# Shaping a minibinder for a YgiT-type zinc finger protein

A single tryptophan stands among the strand residues of the site studied here, on a YgiT-type zinc finger protein from Pseudomonadota. The site also takes in loops and a helical stretch, and its partner is a 77-residue minibinder. All structures and binding effects below are predicted by computation; none is measured in the laboratory.

Target sequence: MESHEQEAAVCSNCGSPKLEWARVRSAFWHQDTLVVVEDIPALVCDKCQERHYDDQTVVALDLMRGEGFPAEGATGELRVPVFAFGHRARPKVES

Starting binder: GPRYRFRVYINDYRTMEAVDAIVSEGEFDAFVDRYLPPRAARRAKRIRDALIAEPSKIRAISFSHGGYEVTVRLLPN

Backbone model:
């Protein structure tokens, strides 16, 4: 085998040669809606968690964004609780 | 000439706002300085430089900092 493949993908932030292939999730704002894309292939730095994507991956993400994340394409949903600052921290608490 | 263009996606989890823009190489510094705090902006600039230096394989890099998630993509010619 020739050169270290990981050297071609050395972390741009911290210089670590230990980038590990993983499937990651990312959240995107789309028209006041939070959309999560999961199973994105990336090389992830073991020290700073910076993610590195190849061309095929970014083209796919761009296509998904260009399509506008139509609901019939969703493979699942996440329930995300929303808290107002201080609402539950300061009001009279029975317990 | 204008060899490089970038698509910059900045997701602010704190305010639930996002910026998604295509910027030229000459506009990049001003753009990230406008939308990101200084340390995140500097990191985005290092990523821009790394993408230019890496000729073929890595086309986008993303990071999280202080409630922001930033993705910088080197666009094809």
């Amino acid at each position: 085998m020739e050169s270290h493949e990981q050297e071609a993908a050395v972390c741009s932030n911290c210089g670590s040669p230990k980038l590990e292939w993983a499937r990651v999730r990312s959240a995107f704002w789309h028209q006041d809606t939070l959309v999560v894309v999961e199973d994105i292939p990336a090389l992830v730095c073991d020290k700073c968690q910076e993610r590195h994507y190849d061309d095929q991956t970014v083209v796919a993400l761009d296509l998904m964004r260009g399509e506008g994340f139509p609901a019939e394409g969703a493979t699942g949903e996440l329930r995300v609780p929303v808290f107002a600052f201080g609402h539950r921290a300061r009001p009279k608490v029975e317990s | 000439g204008p060899r490089y263009r970038f698509r910059v996606y900045i997701n602010d989890y704190r305010t639930m706002e996002a910026v998604d823009a295509i910027v030229s190489e000459g506009e990049f510094d001003a753009f990230v300085d406008r939308y990101l705090p200084p340390r995140a902006a500097r990191r985005a600039k290092r990523i821009r430089d790394a993408l230019i230096a890496e000729p073929s394989k890595i086309r986008a890099i993303s990071f999280s900092h202080g409630g922001y998630e930033v993705t910088v993509r080197l666009l094809p010619n």

Every mutation is in the binder, and each mutant is built on and compared with the current lead, the best design up to that point.

## Mutant 1

With Glu54→Lys + Arg73→Met, computed binding goes up. The starting design has no reliable pose, whereas the mutant places Met73, on its fourth strand, against the target's Val58. Lys54, in a loop, finds no lasting partner. A nonpolar side chain plausibly suits valine better than arginine does, though the two effects cannot be separated. Both mutations are kept.

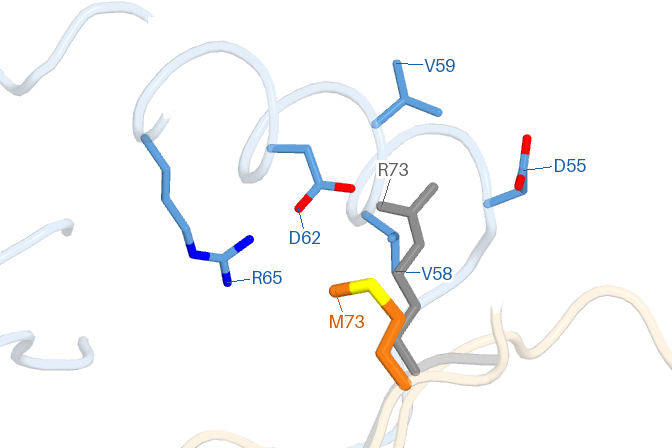
Arg73→Met near target Asp55, Val58, Val59, Asp62 and Arg65, with the old side chain gray, the new one orange and target residues blue. Dashes in these pictures mark polar contacts in a single prediction; the discussion ignores those that don't recur across predictions.

## Mutant 2

Tyr13→Phe + Ala50→Ser + Ser62→Glu is predicted to stabilize the complex and becomes the current lead. On the third strand, Glu62 keeps serine's hydrogen bonds to target Tyr53 and the Arg51 backbone. It also packs against both, hydrogen-bonds to Ser26 and forms a salt bridge with Arg51, taking over two links from the binder's Glu69. This richer network may explain the gain.

Loop residue Phe13 loses a hydrogen bond to the target's Ala27 backbone but still rests against that residue. Helical position 50 only grazes target Ser12, before and after.

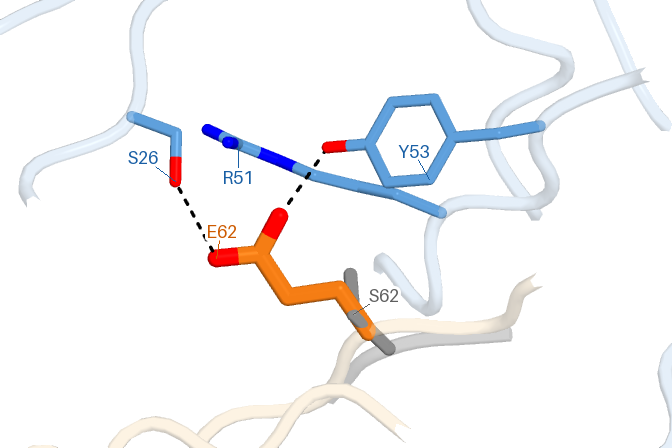
Ser62→Glu with target Ser26, Arg51 and Tyr53.

## Mutant 3

Lys57→Leu + Glu62→Tyr + Phe63→Asn makes the design far less likely to bind, by the model, and no dependable pose remains. In the current lead, Lys57 shares a backbone hydrogen bond with target Asp55, Phe63 lies against Glu50, and Glu62 pairs with Arg51. Tyrosine cannot supply that negative charge, a plausible but unisolated cause. The mutant is discarded.

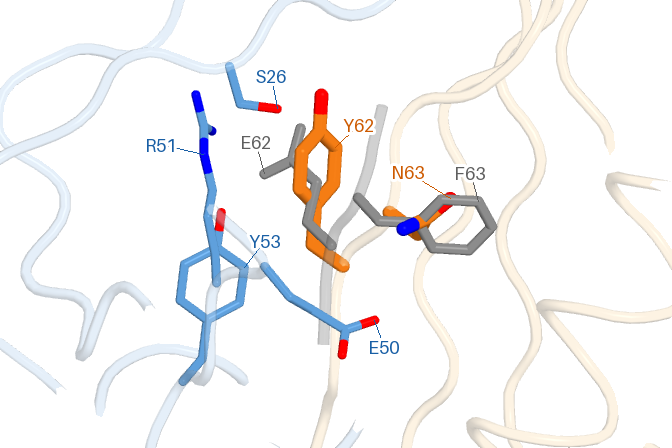
Glu62→Tyr + Phe63→Asn with target Ser26, Glu50, Arg51 and Tyr53.

## Mutant 4

Computed binding goes down with Ala18→Ile + Ile61→Val, so neither is kept. Both strand positions retain their target partners, Trp29 for position 18 and Glu50 and His52 for position 61. The binder's Ile58 leaves target Tyr53, while its Phe13 and Arg43 gain contacts with Leu34 and Glu50, respectively. Valine may fill its space less well, or isoleucine may crowd the tryptophan.

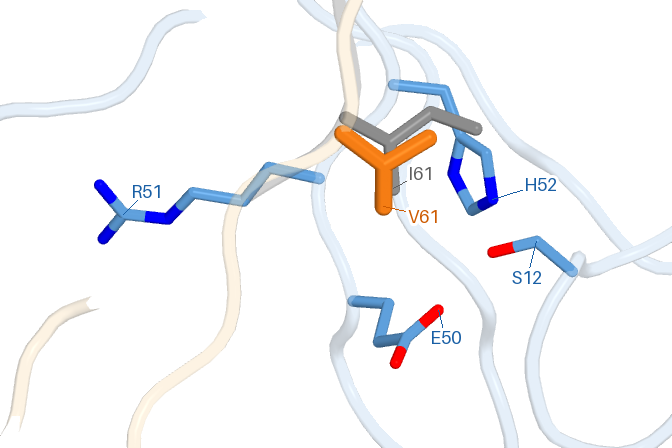
Ile61→Val with target Ser12, Glu50, Arg51 and His52.

## Mutant 5

Met73→Ile alone is predicted to stabilize the complex and is carried forward. By now methionine only brushes the target's Val58, Asp62 and Arg65, and isoleucine brushes just Val58, so contacts do not explain the gain. Perhaps this β-branched residue, well suited to strands, steadies the binder's own sheet.

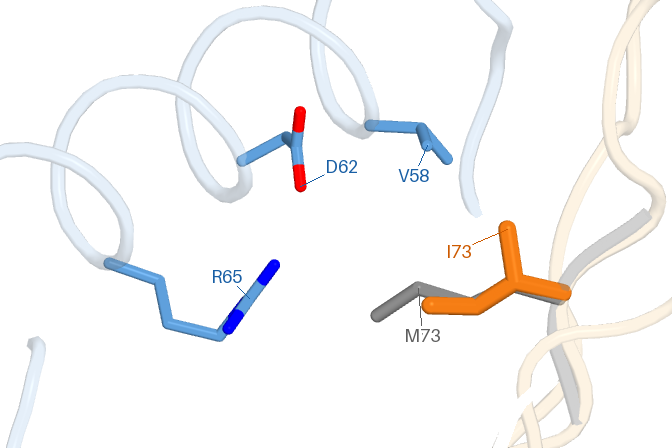
Met73→Ile with target Val58, Asp62 and Arg65.

## Mutant 6

Asn11→Ser + Lys57→Arg + Pro76→Lys gives a design more likely to bind, by the model, and all three are retained. On the first strand, Ser11 preserves packing on target Phe28 and a hydrogen bond to the Trp29 backbone, but loses the bond to Ala27. Arg57 keeps its backbone link to target Asp55, which Lys76 now lightly touches.

The binder's Arg59 gains target Val58, while its Ile58 leaves Asp54. Extra positive charge near the aspartates may help, but no mutation can be credited individually.

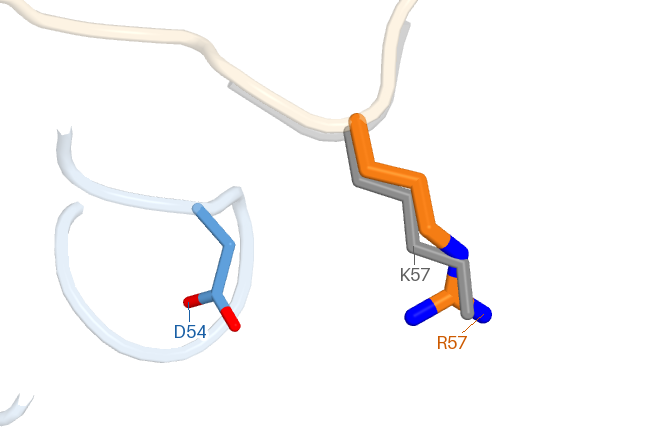
Lys57→Arg with target Asp54.

## Mutant 7

Tyr9→Phe + Ile61→Leu + Lys76→His is predicted to destabilize the complex severely and is set aside. Tyr9, on the first strand, packs on target Phe28 and hydrogen-bonds to the Trp29 backbone; Phe9, lacking the hydroxyl, lies against Arg65 instead. Leu61 still meets target Glu50 and His52, but His76 loses touch with Asp55. The binder's Arg59 leaves target Val58 as its Ile58 regains Asp54. The missing hydroxyl or altered shape at position 61 could be responsible.

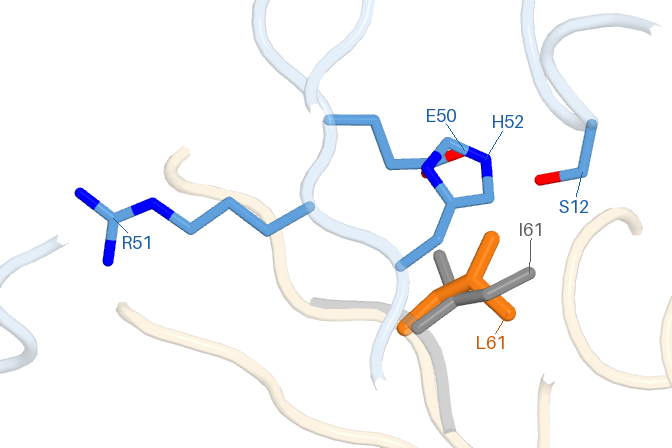
Ile61→Leu with target Ser12, Glu50, Arg51 and His52.

## Mutant 8

Pro55→Gln leaves computed binding about level, and the current lead stands. Neither side chain at this loop position holds onto the target. Changes elsewhere may cancel: the binder's Lys54 gains a hydrogen bond to the target's Val10 backbone and its Lys76 a salt bridge to Asp55, while its Arg57 and Ile58 release Asp55 and Tyr53, respectively.

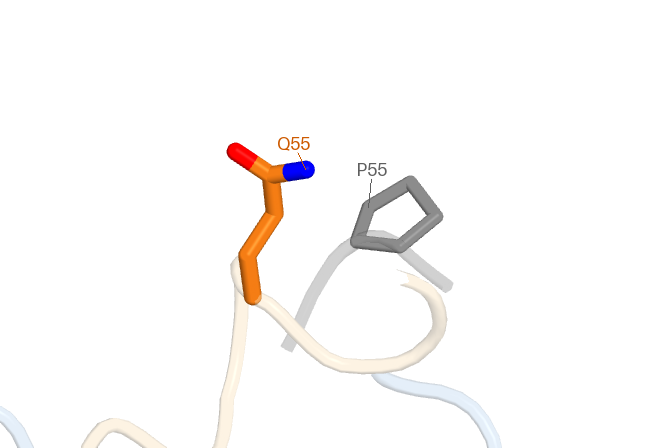
Pro55→Gln, with the old binder laid onto the new pose and no target residue near enough to draw.

## Mutant 9

With Ile47→Ala + Ile58→Pro, computed binding goes up, giving a new current lead. On the second helix, position 47 trades packing on target Glu50 for a faint touch on Ser12. Pro58 keeps target His52 but gives up Tyr53, and the binder's Arg57 loses its backbone bond to Asp55. These losses do not account for the gain; proline might stiffen the loop entering the third strand.

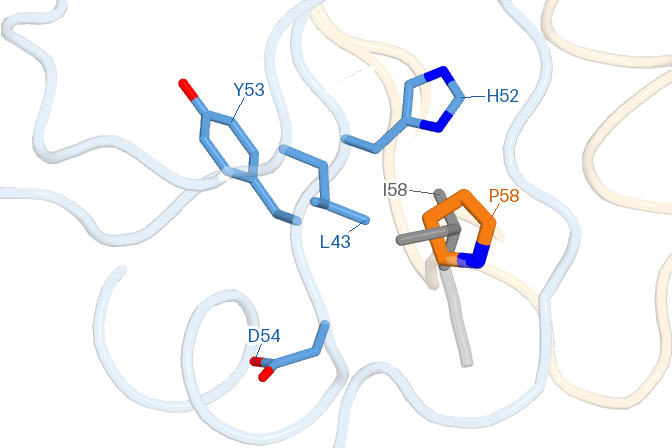
Ile58→Pro with target Leu43, His52, Tyr53 and Asp54.

## Mutant 10

Arg46→Thr + Arg59→Met + Glu62→Tyr sends computed binding sharply down, leaves no credible pose and is dropped. In the current lead, helical Arg46 hydrogen-bonds to target Asn13, while Arg59 and Glu62 form salt bridges with Asp55 and Arg51, respectively. All three charges disappear together. Both mutants carrying Tyr62 lose their pose, which casts suspicion on it without isolating it.

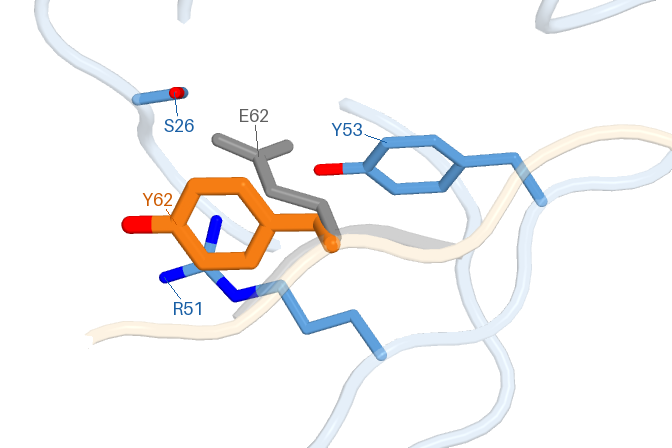
Glu62→Tyr with target Ser26, Arg51 and Tyr53.

## Mutant 11

Met16→Arg + Glu69→Asn is about as likely to bind, by the model, and is not adopted. On the second strand, Arg16 lies against target Trp29 as methionine does, presumably because both have long, flexible chains. Position 69, on the fourth strand, still skims target Ser26 and Ala27 but no longer Arg51. The binder's Phe13 loses target Phe28 without evident cost.

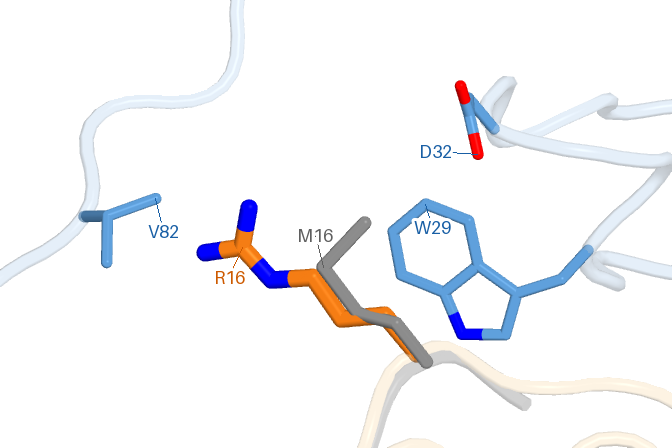
Met16→Arg with target Trp29, Asp32 and Val82.

## Mutant 12

Computed binding hardly moves with Met16→Arg + Ser56→Asp, and the current lead stays. Arg16 again covers target Trp29, and the binder's Phe13 again leaves Phe28. Loop position 56 has no stable target contact as either residue, which may be why its new charge is tolerated.

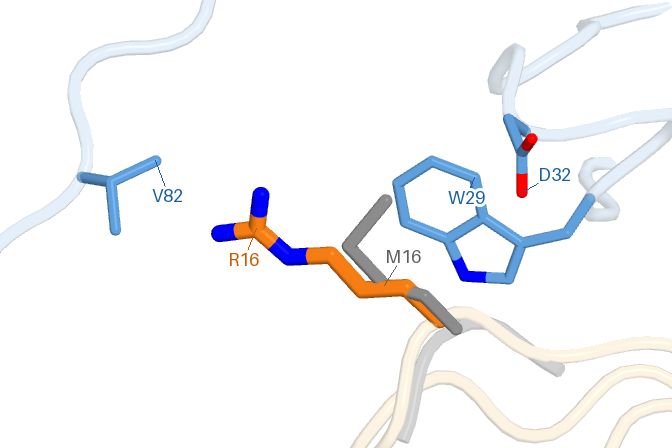
Met16→Arg beside target Trp29, Asp32 and Val82.

## Mutant 13

Asp20→Thr + Glu69→Asn is predicted neither to stabilize nor to destabilize the complex appreciably, and is not kept. Position 20, on the second strand, makes no regular contact either way, and Asn69 only grazes target Ala27. With the binder's Glu62 serving target Arg51, the charge at position 69 appears dispensable.

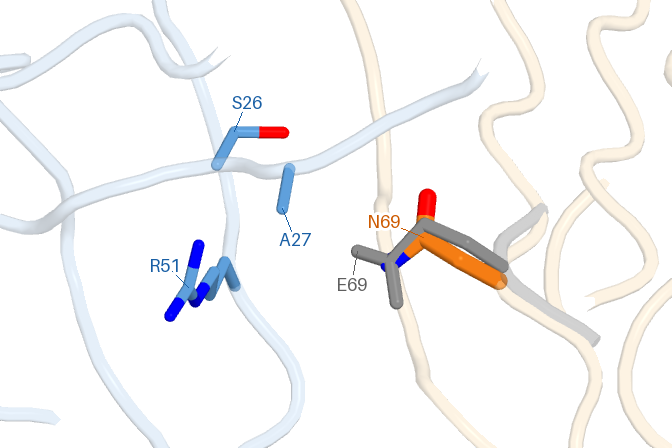
Glu69→Asn with target Ser26, Ala27 and Arg51.

## Mutant 14

Met16→Arg + Arg39→Ala + Arg59→Ala is less likely to bind, by the model, and is rejected. Position 16 stays on target Trp29, and helical position 39 has no steady partner before or after. On the third strand, Ala59 keeps the backbone bond to target Tyr53 and touches Asp55, but loses the salt bridge and the packing on Asp54 and Val58. The binder's Asp12 also releases target Trp29, and its Phe13 leaves Ala27 and Phe28.

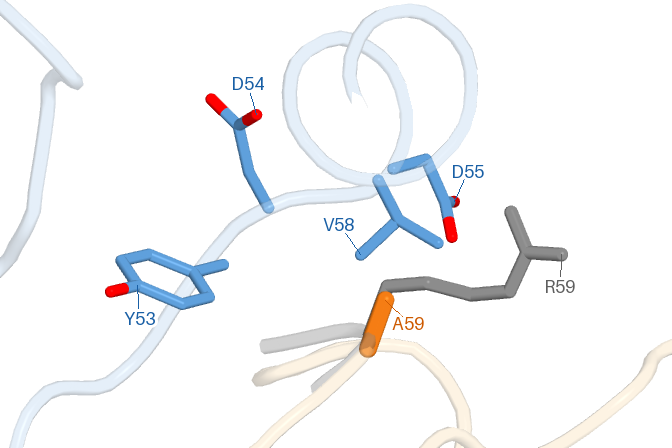
Arg59→Ala with target Tyr53, Asp54, Asp55 and Val58.

## Mutant 15

Ala40→Val + Arg59→Ala is predicted to destabilize the complex, so the current lead remains. Helical position 40 engages the target in neither form. Here Ala59 retains the backbone bond and all of arginine's packing partners, losing only the salt bridge to target Asp55. That loss is shared with mutant 14, suggesting that the charge matters, although Arg59→Ala is never tested alone.

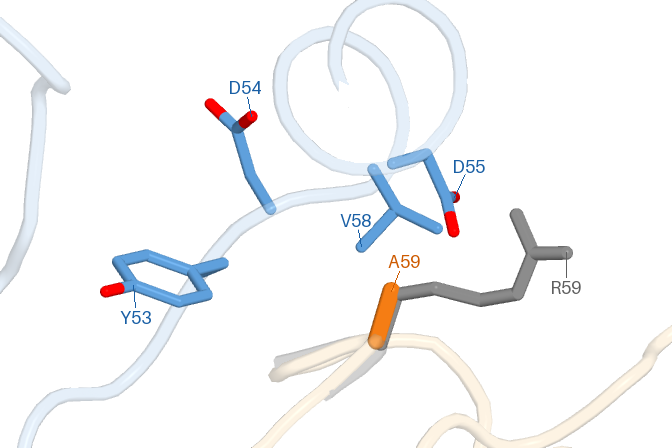
Arg59→Ala beside target Tyr53, Asp54, Asp55 and Val58.

## Mutant 16

Met16→Arg by itself leaves computed binding essentially unchanged and is not carried forward. Either side chain packs on target Trp29. This makes Arg16 an unlikely cause of the decline in mutant 14.

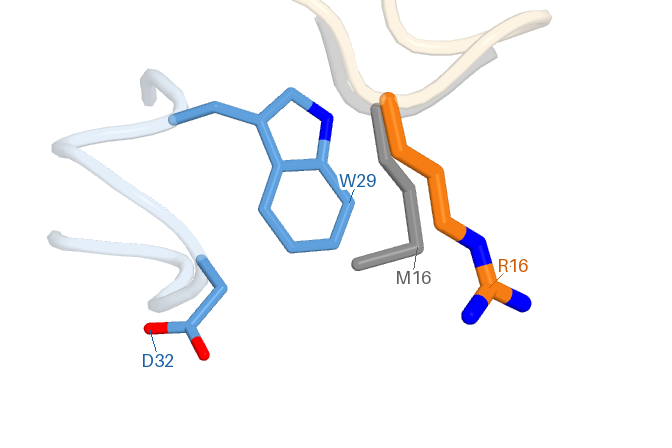
Met16→Arg with target Trp29 and Asp32.

## Mutant 17

Under Ser11→Tyr + Phe13→Met, computed binding goes down, and both are discarded. Tyr11 packs on target Trp29 but forfeits serine's bond to that backbone and its contact with Phe28. Phe13 spans target Ala27, Phe28, Trp29 and Leu34, whereas Met13 holds none of them. The binder's Tyr9 and Asp12 also release target Arg65 and Trp29, respectively. Added bulk at position 11, the lost ring at 13, or both may unseat this region.

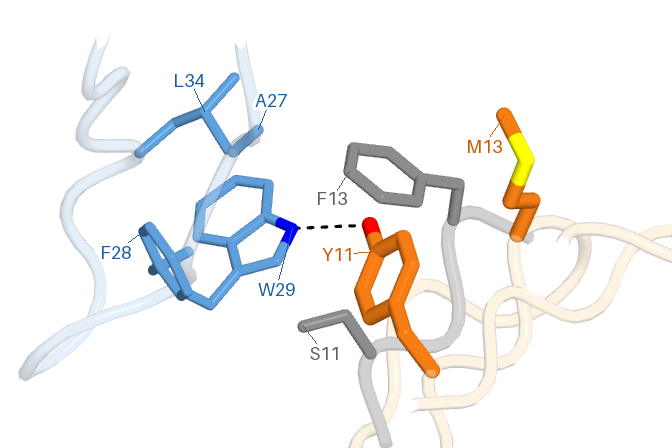
Phe13→Met + Ser11→Tyr with target Ala27, Phe28, Trp29 and Leu34.

## What the target asks of a binder

The best design is mutant 9, which accumulates the changes from mutants 1, 2, 5 and 6. It has a confidently modelled interface and is far more likely to bind, by the model, than the start.

Final binder: GPRYRFRVYISDFRTMEAVDAIVSEGEFDAFVDRYLPPRAARRAKRARDSLIAKPSRPRAIEFSHGGYEVTVILLKN

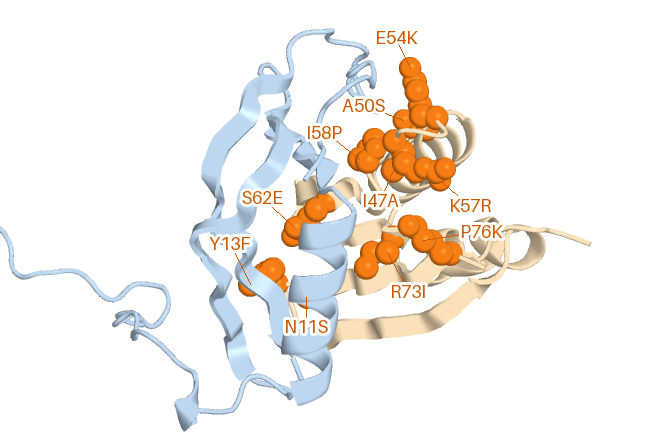
The final complex, with the target pale blue, the binder pale orange and side chains that differ from the start as orange spheres.

The predictions favor a binder strand, residues 59 to 62, that pairs backbone to backbone with target Arg51 and Tyr53. Along it they favor arginine at 59 for target Asp55, isoleucine at 61 against Glu50 and His52, and glutamate at 62 for Arg51, Ser26 and Tyr53.

Around the target's Trp29, they favor a small polar residue at binder position 11 and an aromatic ring at 13, while 16 accepts methionine or arginine. The binder's Arg46 adds a hydrogen bond to target Asn13. Isoleucine is preferred to methionine at binder position 73, and proline at 58 accompanies a predicted gain.

The changes to avoid, all inferred from combined mutations, are removing the charge at binder positions 59 or 62, replacing Ile61 with valine or leucine, and disturbing Tyr9, Ser11 or Phe13. Binder positions 20, 55, 56 and 69 tolerate the substitutions tried, with little predicted effect.